Substitutions in an antibody Fv against a CHRD domain-containing protein

The target is a CHRD domain-containing protein from Acetobacteraceae: MPLSGAQQVPPLQIPGGGTAKLTYDPSTRVVTWSITYSGLSSPVTMAHFHGPVPEGKNAPVVLWLTKRNELGPSPITGRATLTPAQAEQFTKGLWYVNVHTQDNPAGEIRGQVVWPKA

The starting Fv, with heavy chain (HC) and light chain (LC) each numbered sequentially: VH: QVQLVESGGGLVKPGGSLRLSCVSSGFTIGNYLISWVRQAPGGGLEWVANIIPNEGLEYYVDSVKGRFTSSRDNTKNSLFLQLNSLRAEDTGIYYCTRSQGRKLNWGQGTLVTVSS VL: DVVLTQSPLSLPVILGQPASISCRSSQSLPPELLKEFFNWFQQRPGQSPRRLIYKASNRDSGVPERFSGSGSGTDFTLEISRVEAEDVGIYYCMQDLIESSTFGQGTKVEIK

In silico complex, binder last:
């Protein structure tokens, strides 16, 4: 799924972008992520899943994609086991990825999780 | 034309409470990193909090953790810092700041005095 | 916990002469990344603080060219090439990490 400044709320006009590659196993509720990015304004400070909201709205952090105090990781990788409530939100596309940078502390690139139907 | 104005300081006894406000003009406060910084009388600067309201992110210096909390009123473009269980060492001028890109904006500060 | 250690804490200066303030970070980040979060502030008597330098070496808008910042490893320096009377005040180094920001203790600059 693509990550861009245009998907921020409000939108940012920036040249950088990224891609979030997500996997999800419904039997275990394990999500994995690999996020690549380029051309960002400043070091990545953190990245999260946020929700539950539809595209075009802001929401609080629900899951950290980076470790605490991890600066500038590339790619951003990890895994987590979702609770049943989190899995419902995730599979309904109510989460978004947000990548924060030093110069854009509320987020620089963003993408709504699009979950293909089984 | 970005401005930040702090208010709500005053004199309070130890154990008391105050509610500080940071009112912004020229930008929507919820979309930015807002920091609280304080300065004790005759002393140095101390970072107190980093808050990104729309993200639900709040970070506090250890000495105030559990005692200070943040809230907002979007209709008034205001961020509030609730100061509870105040101690003498919390005395100082409290500034709110906004940081975005290469721009940093400061308010003029509001004085909090905690004294018996 | 990150500690920024400034040296000296008191700096008497002579008008027209250079002055230098050092700051050392206890942060374990790689040095080139650490520069991205490093700032210098000035506070004149009776005024709110003002940022002079961001990202270790970039002057903020309206800051005179006599102020410069540099860094190597975990050690950072603010230099004033020719001290002027309005440079009296307290100078702070600062590291602005989102999860915790830190100021140094301050360096008081006074005219001899």
């Amino acid at each position: 799924m693509p990550l861009s400044g245009a998907q921020q709320v409000p939108p940012l006009q920036i040249p950088g972008g990224g891609t979030a590659k997500l996997t999800y196993d419904p039997s275990t509720r394990v999500v994995t992520w690999s996020i690549t990015y380029s051309g960002l304004s400043s070091p990545v400070t953190m990245a999260h899943f946020h929700g539950p909201v539809p595209e075009g709205k802001n929401a609080p952090v629900v899951l950290w994609l980076t470790k605490r105090n991890e600066l500038g990781p590339s790619p951003i990788t990890g895994r987590a086991t979702l609770t049943p409530a989190q899995a419902e939100q995730f599979t309904k596309g109510l989460w978004y990825v947000n990548v924060h940078t030093q110069d854009n502390p509320a987020g620089e690139i963003r993408g709504q999780v699009v979950w293909p139907k089984a | 034309q970005v401005q930040l104005v702090e208010s709500g300081g005053g004199l309070v006894k130890p154990g008391g409470s105050l509610r500080l406000s940071c009112v912004s003009s020229g930008f929507t406060i919820g979309n930015y990193l807002i920091s609280w910084v304080r300065q004790a009388p005759g002393g140095g600067l101390e970072w107190v909090a980093n808050i990104i309201p729309n993200e639900g992110l709040e970070y506090y210096v250890d000495s105030v953790k559990g005692r200070f909390t943040s809230s907002r009123d979007n209709t008034k473009n205001s961020l509030f810092l609730q100061l509870n269980s105040l101690r003498a060492e919390d005395t100082g001028i409290y500034y709110c700041t906004r940081s975005q890109g290469r721009k940093l904006n400061w308010g003029q500060g509001t004085l909090v005095t905690v004294s018996s | 916990d990150v500690v920024l250690t400034q040296s000296p804490l008191s700096l008497p200066v002579i008008l027209g002469q250079p002055a230098s303030i050092s700051c050392r970070s206890s942060q374990s980040l790689p040095p080139e990344l650490l520069k991205e979060f490093f700032n210098w502030f000035q506070q004149r008597p009776g005024q709110s603080p003002r940022r002079l330098i961001y990202k270790a070496s970039n002057r903020d808008s309206g800051v005179p060219e006599r102020f410069s910042g540099s860094g190597s490893g975990t050690d950072f320096t603010l230099e004033i090439s020719r001290v002027e009377a309005e440079d009296v005040g307290i100078y702070y180094c600062m590291q602005d990490l989102i999860e915790s920001s830190t100021f140094g203790q301050g360096t008081k600059v006074e005219i001899k």

All structures and effects on binding here are computed predictions, not measurements.

The first variant is LC E36Y + F38L, both in CDR-L1. Glu36 rests against target Pro43, while Phe38 has no stable target contact. What the pair is predicted to do to binding is strengthen it, so this becomes the current lead. Tyr36 stays on Pro43 and its backbone hydrogen-bonds to target Gln102; Leu38 makes no lasting contact. An aromatic ring may suit proline better than a carboxylate does, but neither substitution is tested alone.

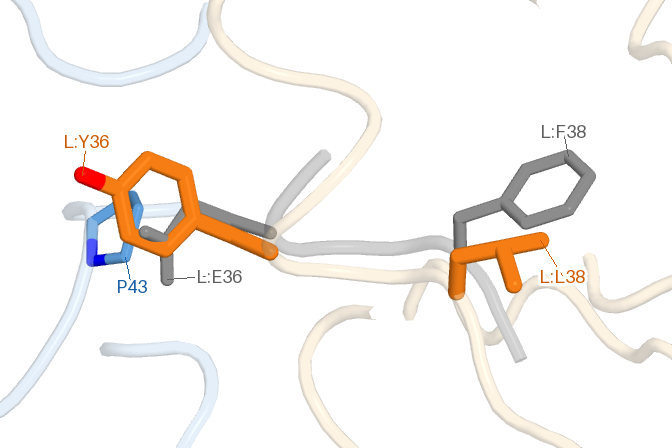
LC E36Y + F38L near target Pro43, with old side chains gray, new ones orange and target residues blue. In every panel, a dashed line is a polar contact in that particular model; the description keeps to bonds found in a majority of the models.

Next is LC L29N + E99A. Leu29 in CDR-L1 touches target Asn69 and Leu71, while Glu99 in CDR-L3 forms a salt bridge with target Arg68 and hydrogen-bonds to the Asn69 backbone. Adding these to the current lead should make binding weaker. Asn29 loses its hold on the target, and Ala99 keeps only packing and a backbone hydrogen bond with Arg68. Losing either the hydrophobic contact or the charge pair could be responsible.

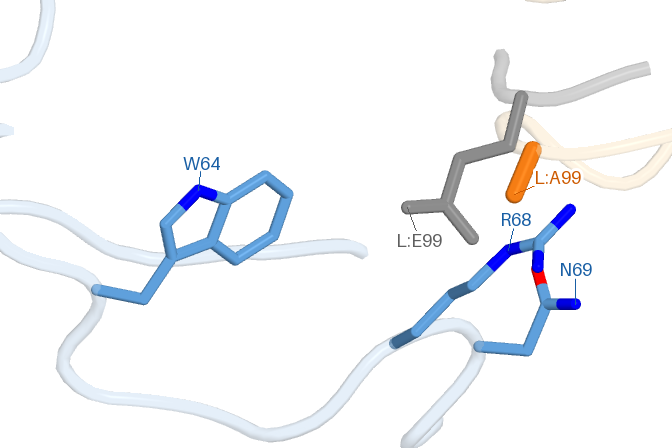
LC E99A with target Trp64, Arg68 and Asn69.

LC F37I changes a CDR-L1 ring that lies against target Pro43, Thr45, Leu71 and Gln102. Swapping in isoleucine is expected to leave a weaker binder. Ile37 reaches Leu71 and Gln102 but misses Pro43 and Thr45, suggesting that this patch needs the breadth of the ring as well as its hydrophobicity.

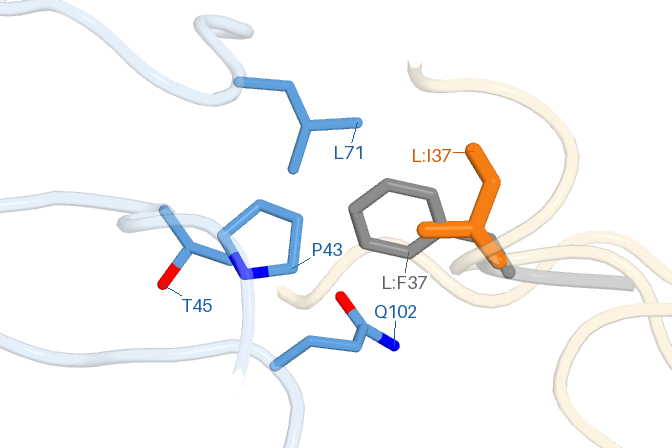
LC F37I with target Pro43, Thr45, Leu71 and Gln102.

HC L104D replaces a CDR-H3 leucine that has no regular contact with the target. Put simply, it makes the modelled Fv stick much less tightly. Asp104 has no steady contact either, so the effect looks indirect. A charge here may disturb the loop or its packing within the Fv, and nearby HC Gln100 does lose its hydrogen bond to target Asn104.

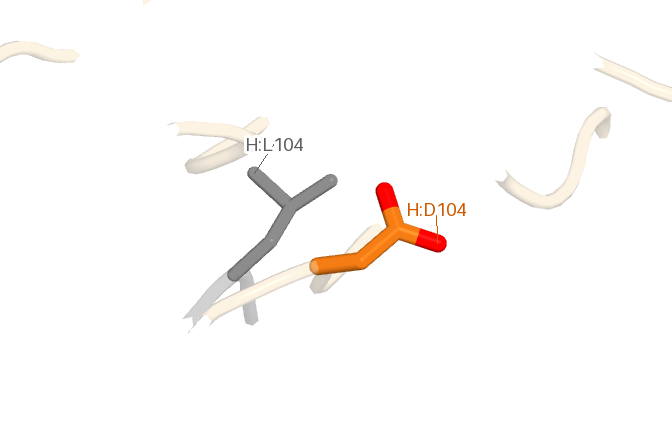
HC L104D, with no target residue close enough to draw.

Now take HC E55D + LC E99R. HC Glu55 in CDR-H2 touches target His50, hydrogen-bonds to target Asn98 and pairs backbone to backbone with target Val61; LC Glu99 is the partner of target Arg68. The resulting Fv is predicted to be a much looser binder than the current lead. Asp55 keeps only His50. Arg99 hydrogen-bonds to the target backbone at Thr45 and Arg68, but replaces the salt bridge with adjacent positive charges, a plausible source of the penalty.

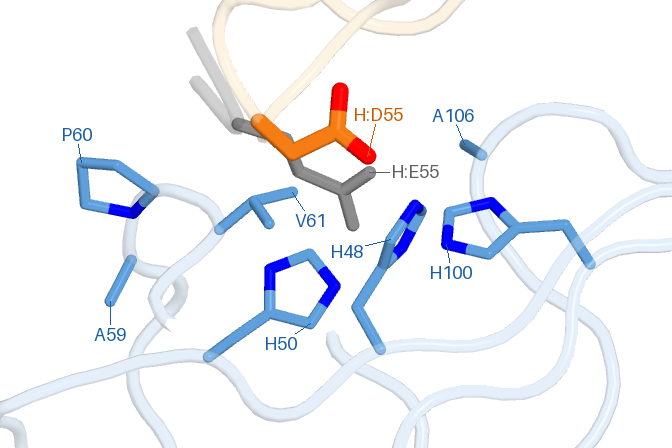
HC E55D with target His48, His50, Ala59, Pro60, Val61, His100 and Ala106.

In HC S99V + LC K55N, HC Ser99 of CDR-H3 only grazes target Pro105, while LC Lys55 of CDR-L2 forms a salt bridge with target Asp103. The computed effect on binding is negative. Val99 has no stable contact, Asn55 merely brushes target Gln102, and the Fv shifts on the target. The missing salt bridge is a likely cause, though the valine could contribute.

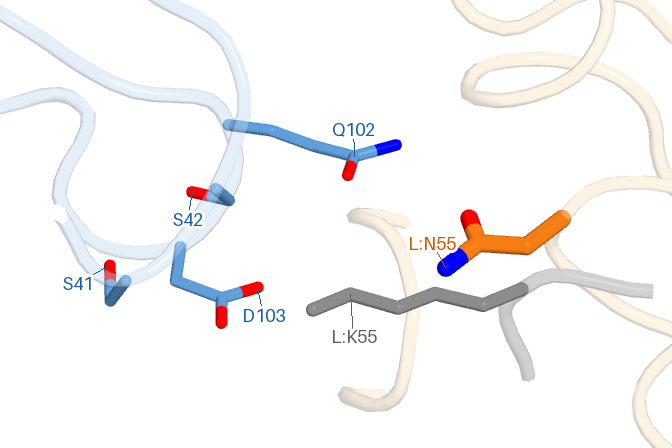
LC K55N with target Ser41, Ser42, Gln102 and Asp103.

HC E55S + LC Y36L alters the glutamate contacting target His50, Val61 and Asn98, and the tyrosine contacting target Pro43 and Gln102. The pair is predicted to weaken binding sharply. HC Ser55 retains only the backbone bond to Val61, and LC Leu36 only the Pro43 contact. Serine may be too small, or lack the charge, to engage His50, but the two substitutions are confounded.

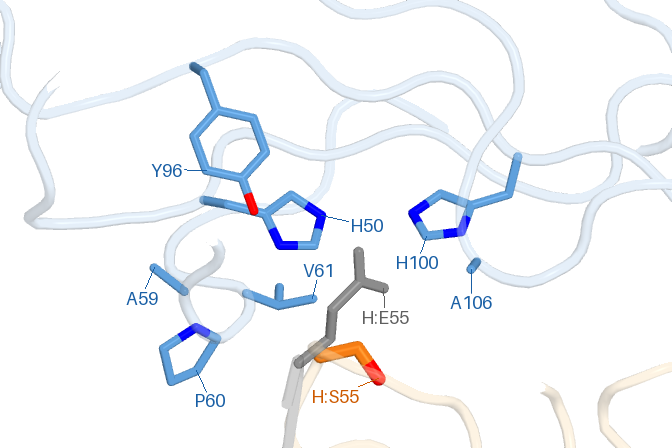
HC E55S with target His50, Ala59, Pro60, Val61, Tyr96, His100 and Ala106.

The next variant is HC G101A + LC F37E. HC Gly101 in CDR-H3 makes a backbone-to-backbone hydrogen bond with target Asp103, and LC Phe37 covers the patch around target Leu71. Adding both should make binding far weaker. Ala101 loses that bond, Glu37 only skims target Arg68 and Gln102, and LC Leu29 and Leu33 come off Leu71. A carboxylate probably suits this largely nonpolar surface poorly, and the added methyl group may also strain CDR-H3.

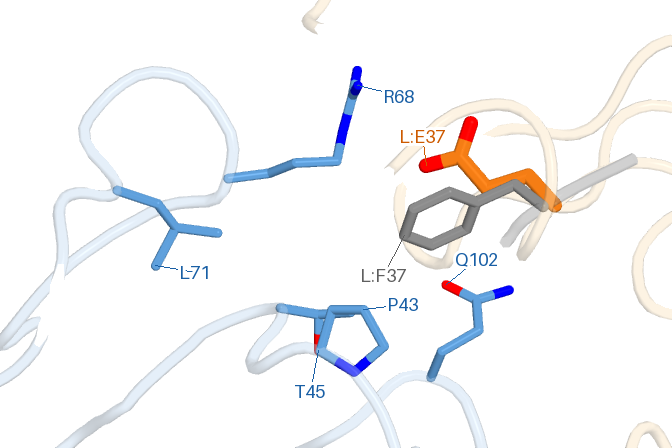
LC F37E with target Pro43, Thr45, Arg68, Leu71 and Gln102.

HC I52Y + LC Y36L changes the CDR-H2 isoleucine resting on target Ala106, along with the tyrosine on target Pro43. Swapping these in leaves a weaker binder in the prediction. HC Tyr52 contacts target Met46 and Pro105 instead, while LC Leu36 keeps its backbone bond to target Gln102 but leaves Pro43. HC Glu55 also loses its bond to target Val61, so the larger ring may be displacing its loop.

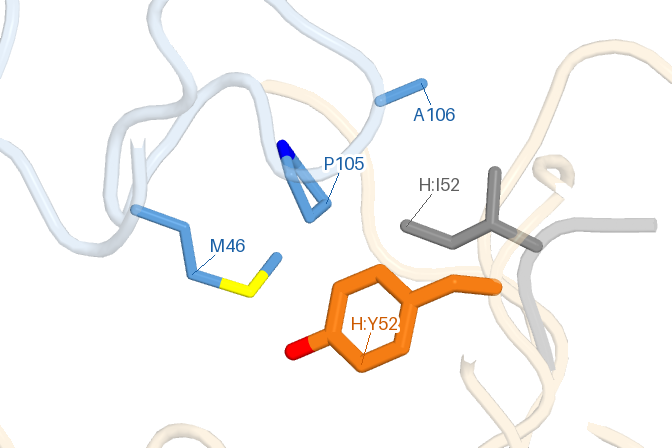
HC I52Y with target Met46, Pro105 and Ala106.

HC I52Y is then tried alone, again replacing the isoleucine on target Ala106. The modelled Fv sticks less tightly than the current lead. Tyr52 again moves onto target Met46 and Pro105, and the bond from HC Glu55 to target Val61 again disappears. The tyrosine is thus enough to incur a cost, probably through poor fit.

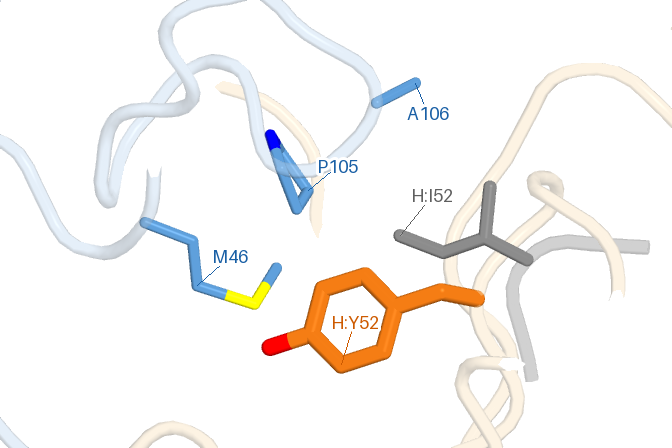
HC I52Y as a single substitution, with target Met46, Pro105 and Ala106.

HC E55D on its own shortens the acidic residue that contacts target His50, Val61 and Asn98. The result is predicted to be a tighter binder, and it becomes the current lead. Asp55 keeps His50 and the Val61 backbone bond but gives up Asn98, while HC Asn54 now touches target Asn58. The shorter acid may let CDR-H2 settle better, though the contacts do not clearly explain the gain. This also points to LC E99R as the liability in the earlier pairing.

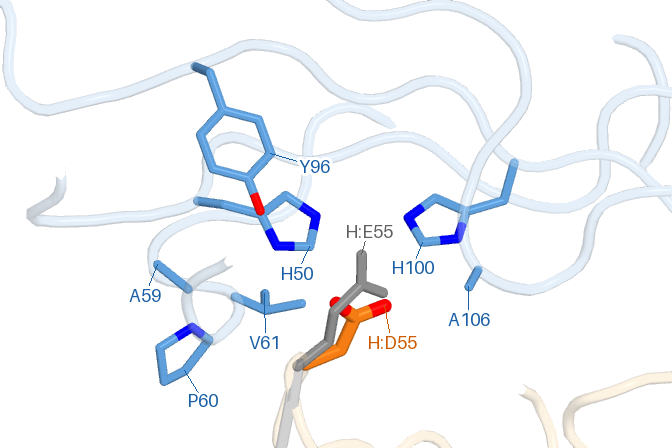
HC E55D with target His50, Ala59, Pro60, Val61, Tyr96, His100 and Ala106.

Then comes HC N31M + LC F37L. HC Asn31 in CDR-H1 touches target Pro10 and hydrogen-bonds to target Asn58, while LC Phe37 spans target Pro43, Thr45, Leu71 and Gln102. The expected effect on binding is strongly negative. Met31 keeps Pro10 without the hydrogen bond, and Leu37 reaches only Leu71. The shrunken footprint echoes LC F37I, although the methionine may share the blame.

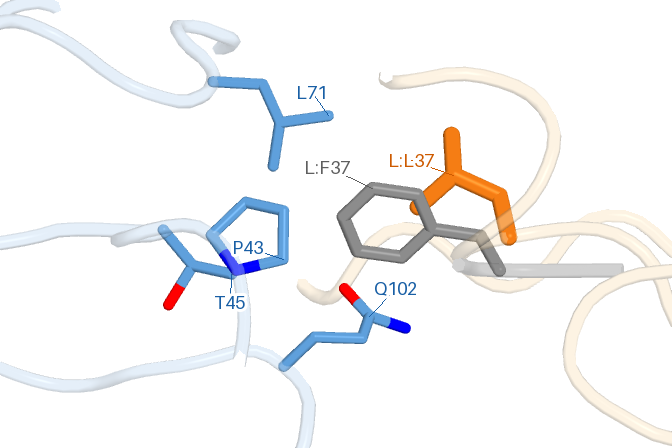
LC F37L with target Pro43, Thr45, Leu71 and Gln102.

For HC I52M + LC E99V, the current lead has HC Ile52 on target Pro105 and Ala106, and LC Glu99 against target Arg68 and Asn69. Together the substitutions are predicted to weaken binding greatly. Met52 trades its contacts for target Met46, while Val99 hardly touches either former partner. Valine offers neither a charge nor a side-chain hydrogen bond, but either substitution could account for the drop.

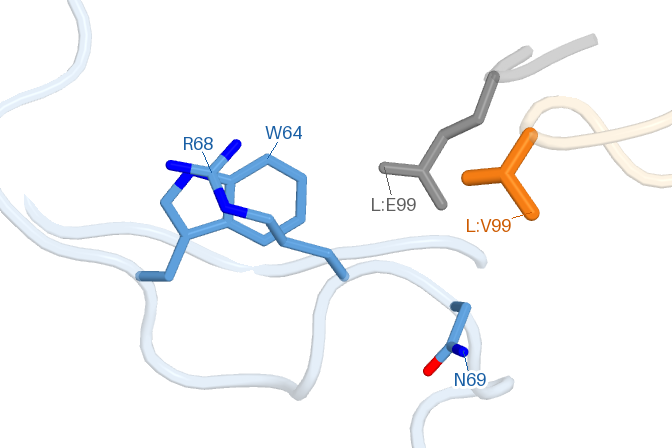
LC E99V with target Trp64, Arg68 and Asn69.

HC I52F + LC Y36N replaces the same isoleucine on target Pro105 and Ala106, plus the tyrosine on target Pro43. Adding these should make binding much weaker. HC Phe52 contacts target Met46 and Pro105 but leaves Ala106, as tyrosine does. LC Asn36 still touches Pro43 and bonds through its backbone to target Gln102. Excess bulk at HC 52 is a reasonable suspect, though losing the LC ring may matter too.

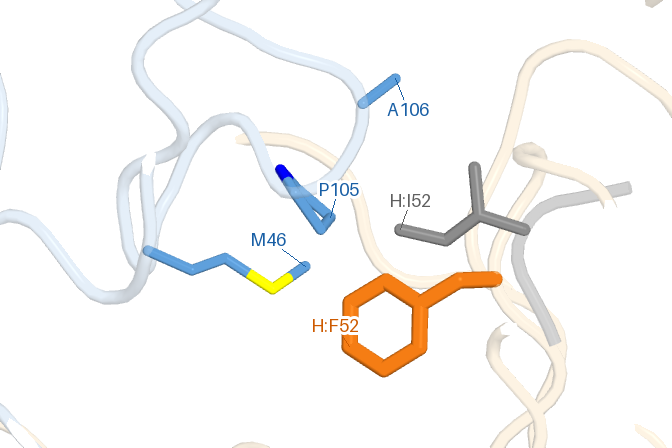
HC I52F with target Met46, Pro105 and Ala106.

LC I98A trims a CDR-L3 side chain nestled against target Thr45, Met46 and Pro105. Swapping in alanine is expected to leave a far weaker binder. Ala98 only just reaches Met46, and HC Asp55 loses its backbone bond to target Val61. The isoleucine probably supplies hydrophobic packing that a methyl group cannot replace.

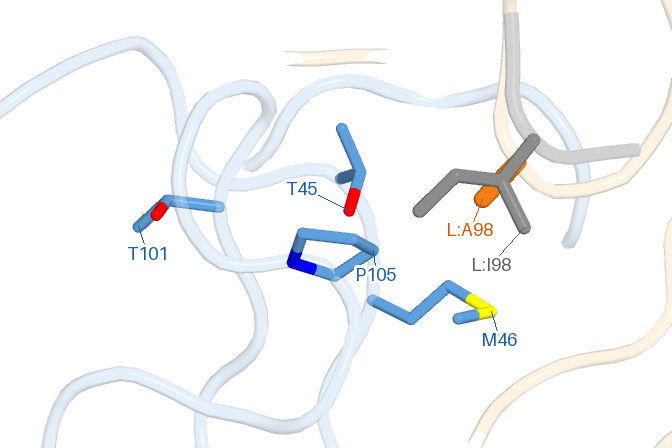
LC I98A with target Thr45, Met46, Thr101 and Pro105.

The best design overall carries HC E55D and LC E36Y + F38L. It has a confidently modelled interface and is predicted to bind far better than the starting Fv.

Its sequence is: VH: QVQLVESGGGLVKPGGSLRLSCVSSGFTIGNYLISWVRQAPGGGLEWVANIIPNDGLEYYVDSVKGRFTSSRDNTKNSLFLQLNSLRAEDTGIYYCTRSQGRKLNWGQGTLVTVSS VL: DVVLTQSPLSLPVILGQPASISCRSSQSLPPELLKYFLNWFQQRPGQSPRRLIYKASNRDSGVPERFSGSGSGTDFTLEISRVEAEDVGIYYCMQDLIESSTFGQGTKVEIK

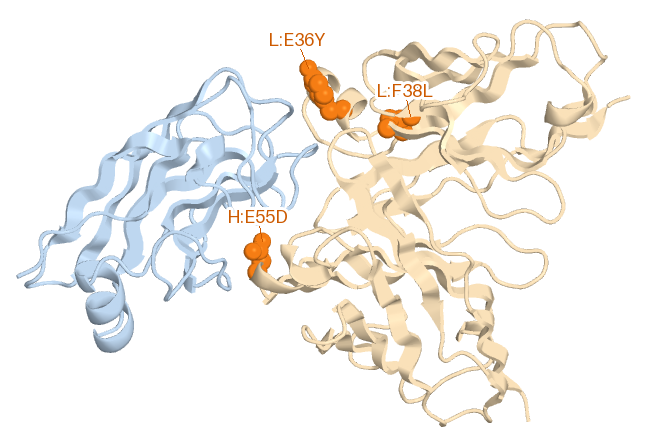
The whole final complex, with the target pale blue, the Fv pale orange and side chains that differ from the start as orange spheres.

For this target, the predictions favor well-fitted hydrophobic side chains: a broad ring at LC 37 across target Pro43, Thr45, Leu71 and Gln102, isoleucine at LC 98 against target Met46, and a compact, branched isoleucine at HC 52 over target Pro105 and Ala106. They also prefer aspartate to glutamate at HC 55 beside target His50.

With less certainty, because the evidence comes from paired substitutions, they favor an acid at LC 99 near target Arg68, lysine at LC 55 opposite target Asp103, and tyrosine at LC 36 on target Pro43, accompanied by LC Leu38. The same caveat applies to keeping LC Leu29, HC Asn31 and HC Gly101. They argue against shrinking LC 37 or LC 98, enlarging HC 52, placing a positive charge beside target Arg68, and putting an acid at HC 104, even though that position makes no steady contact with the target.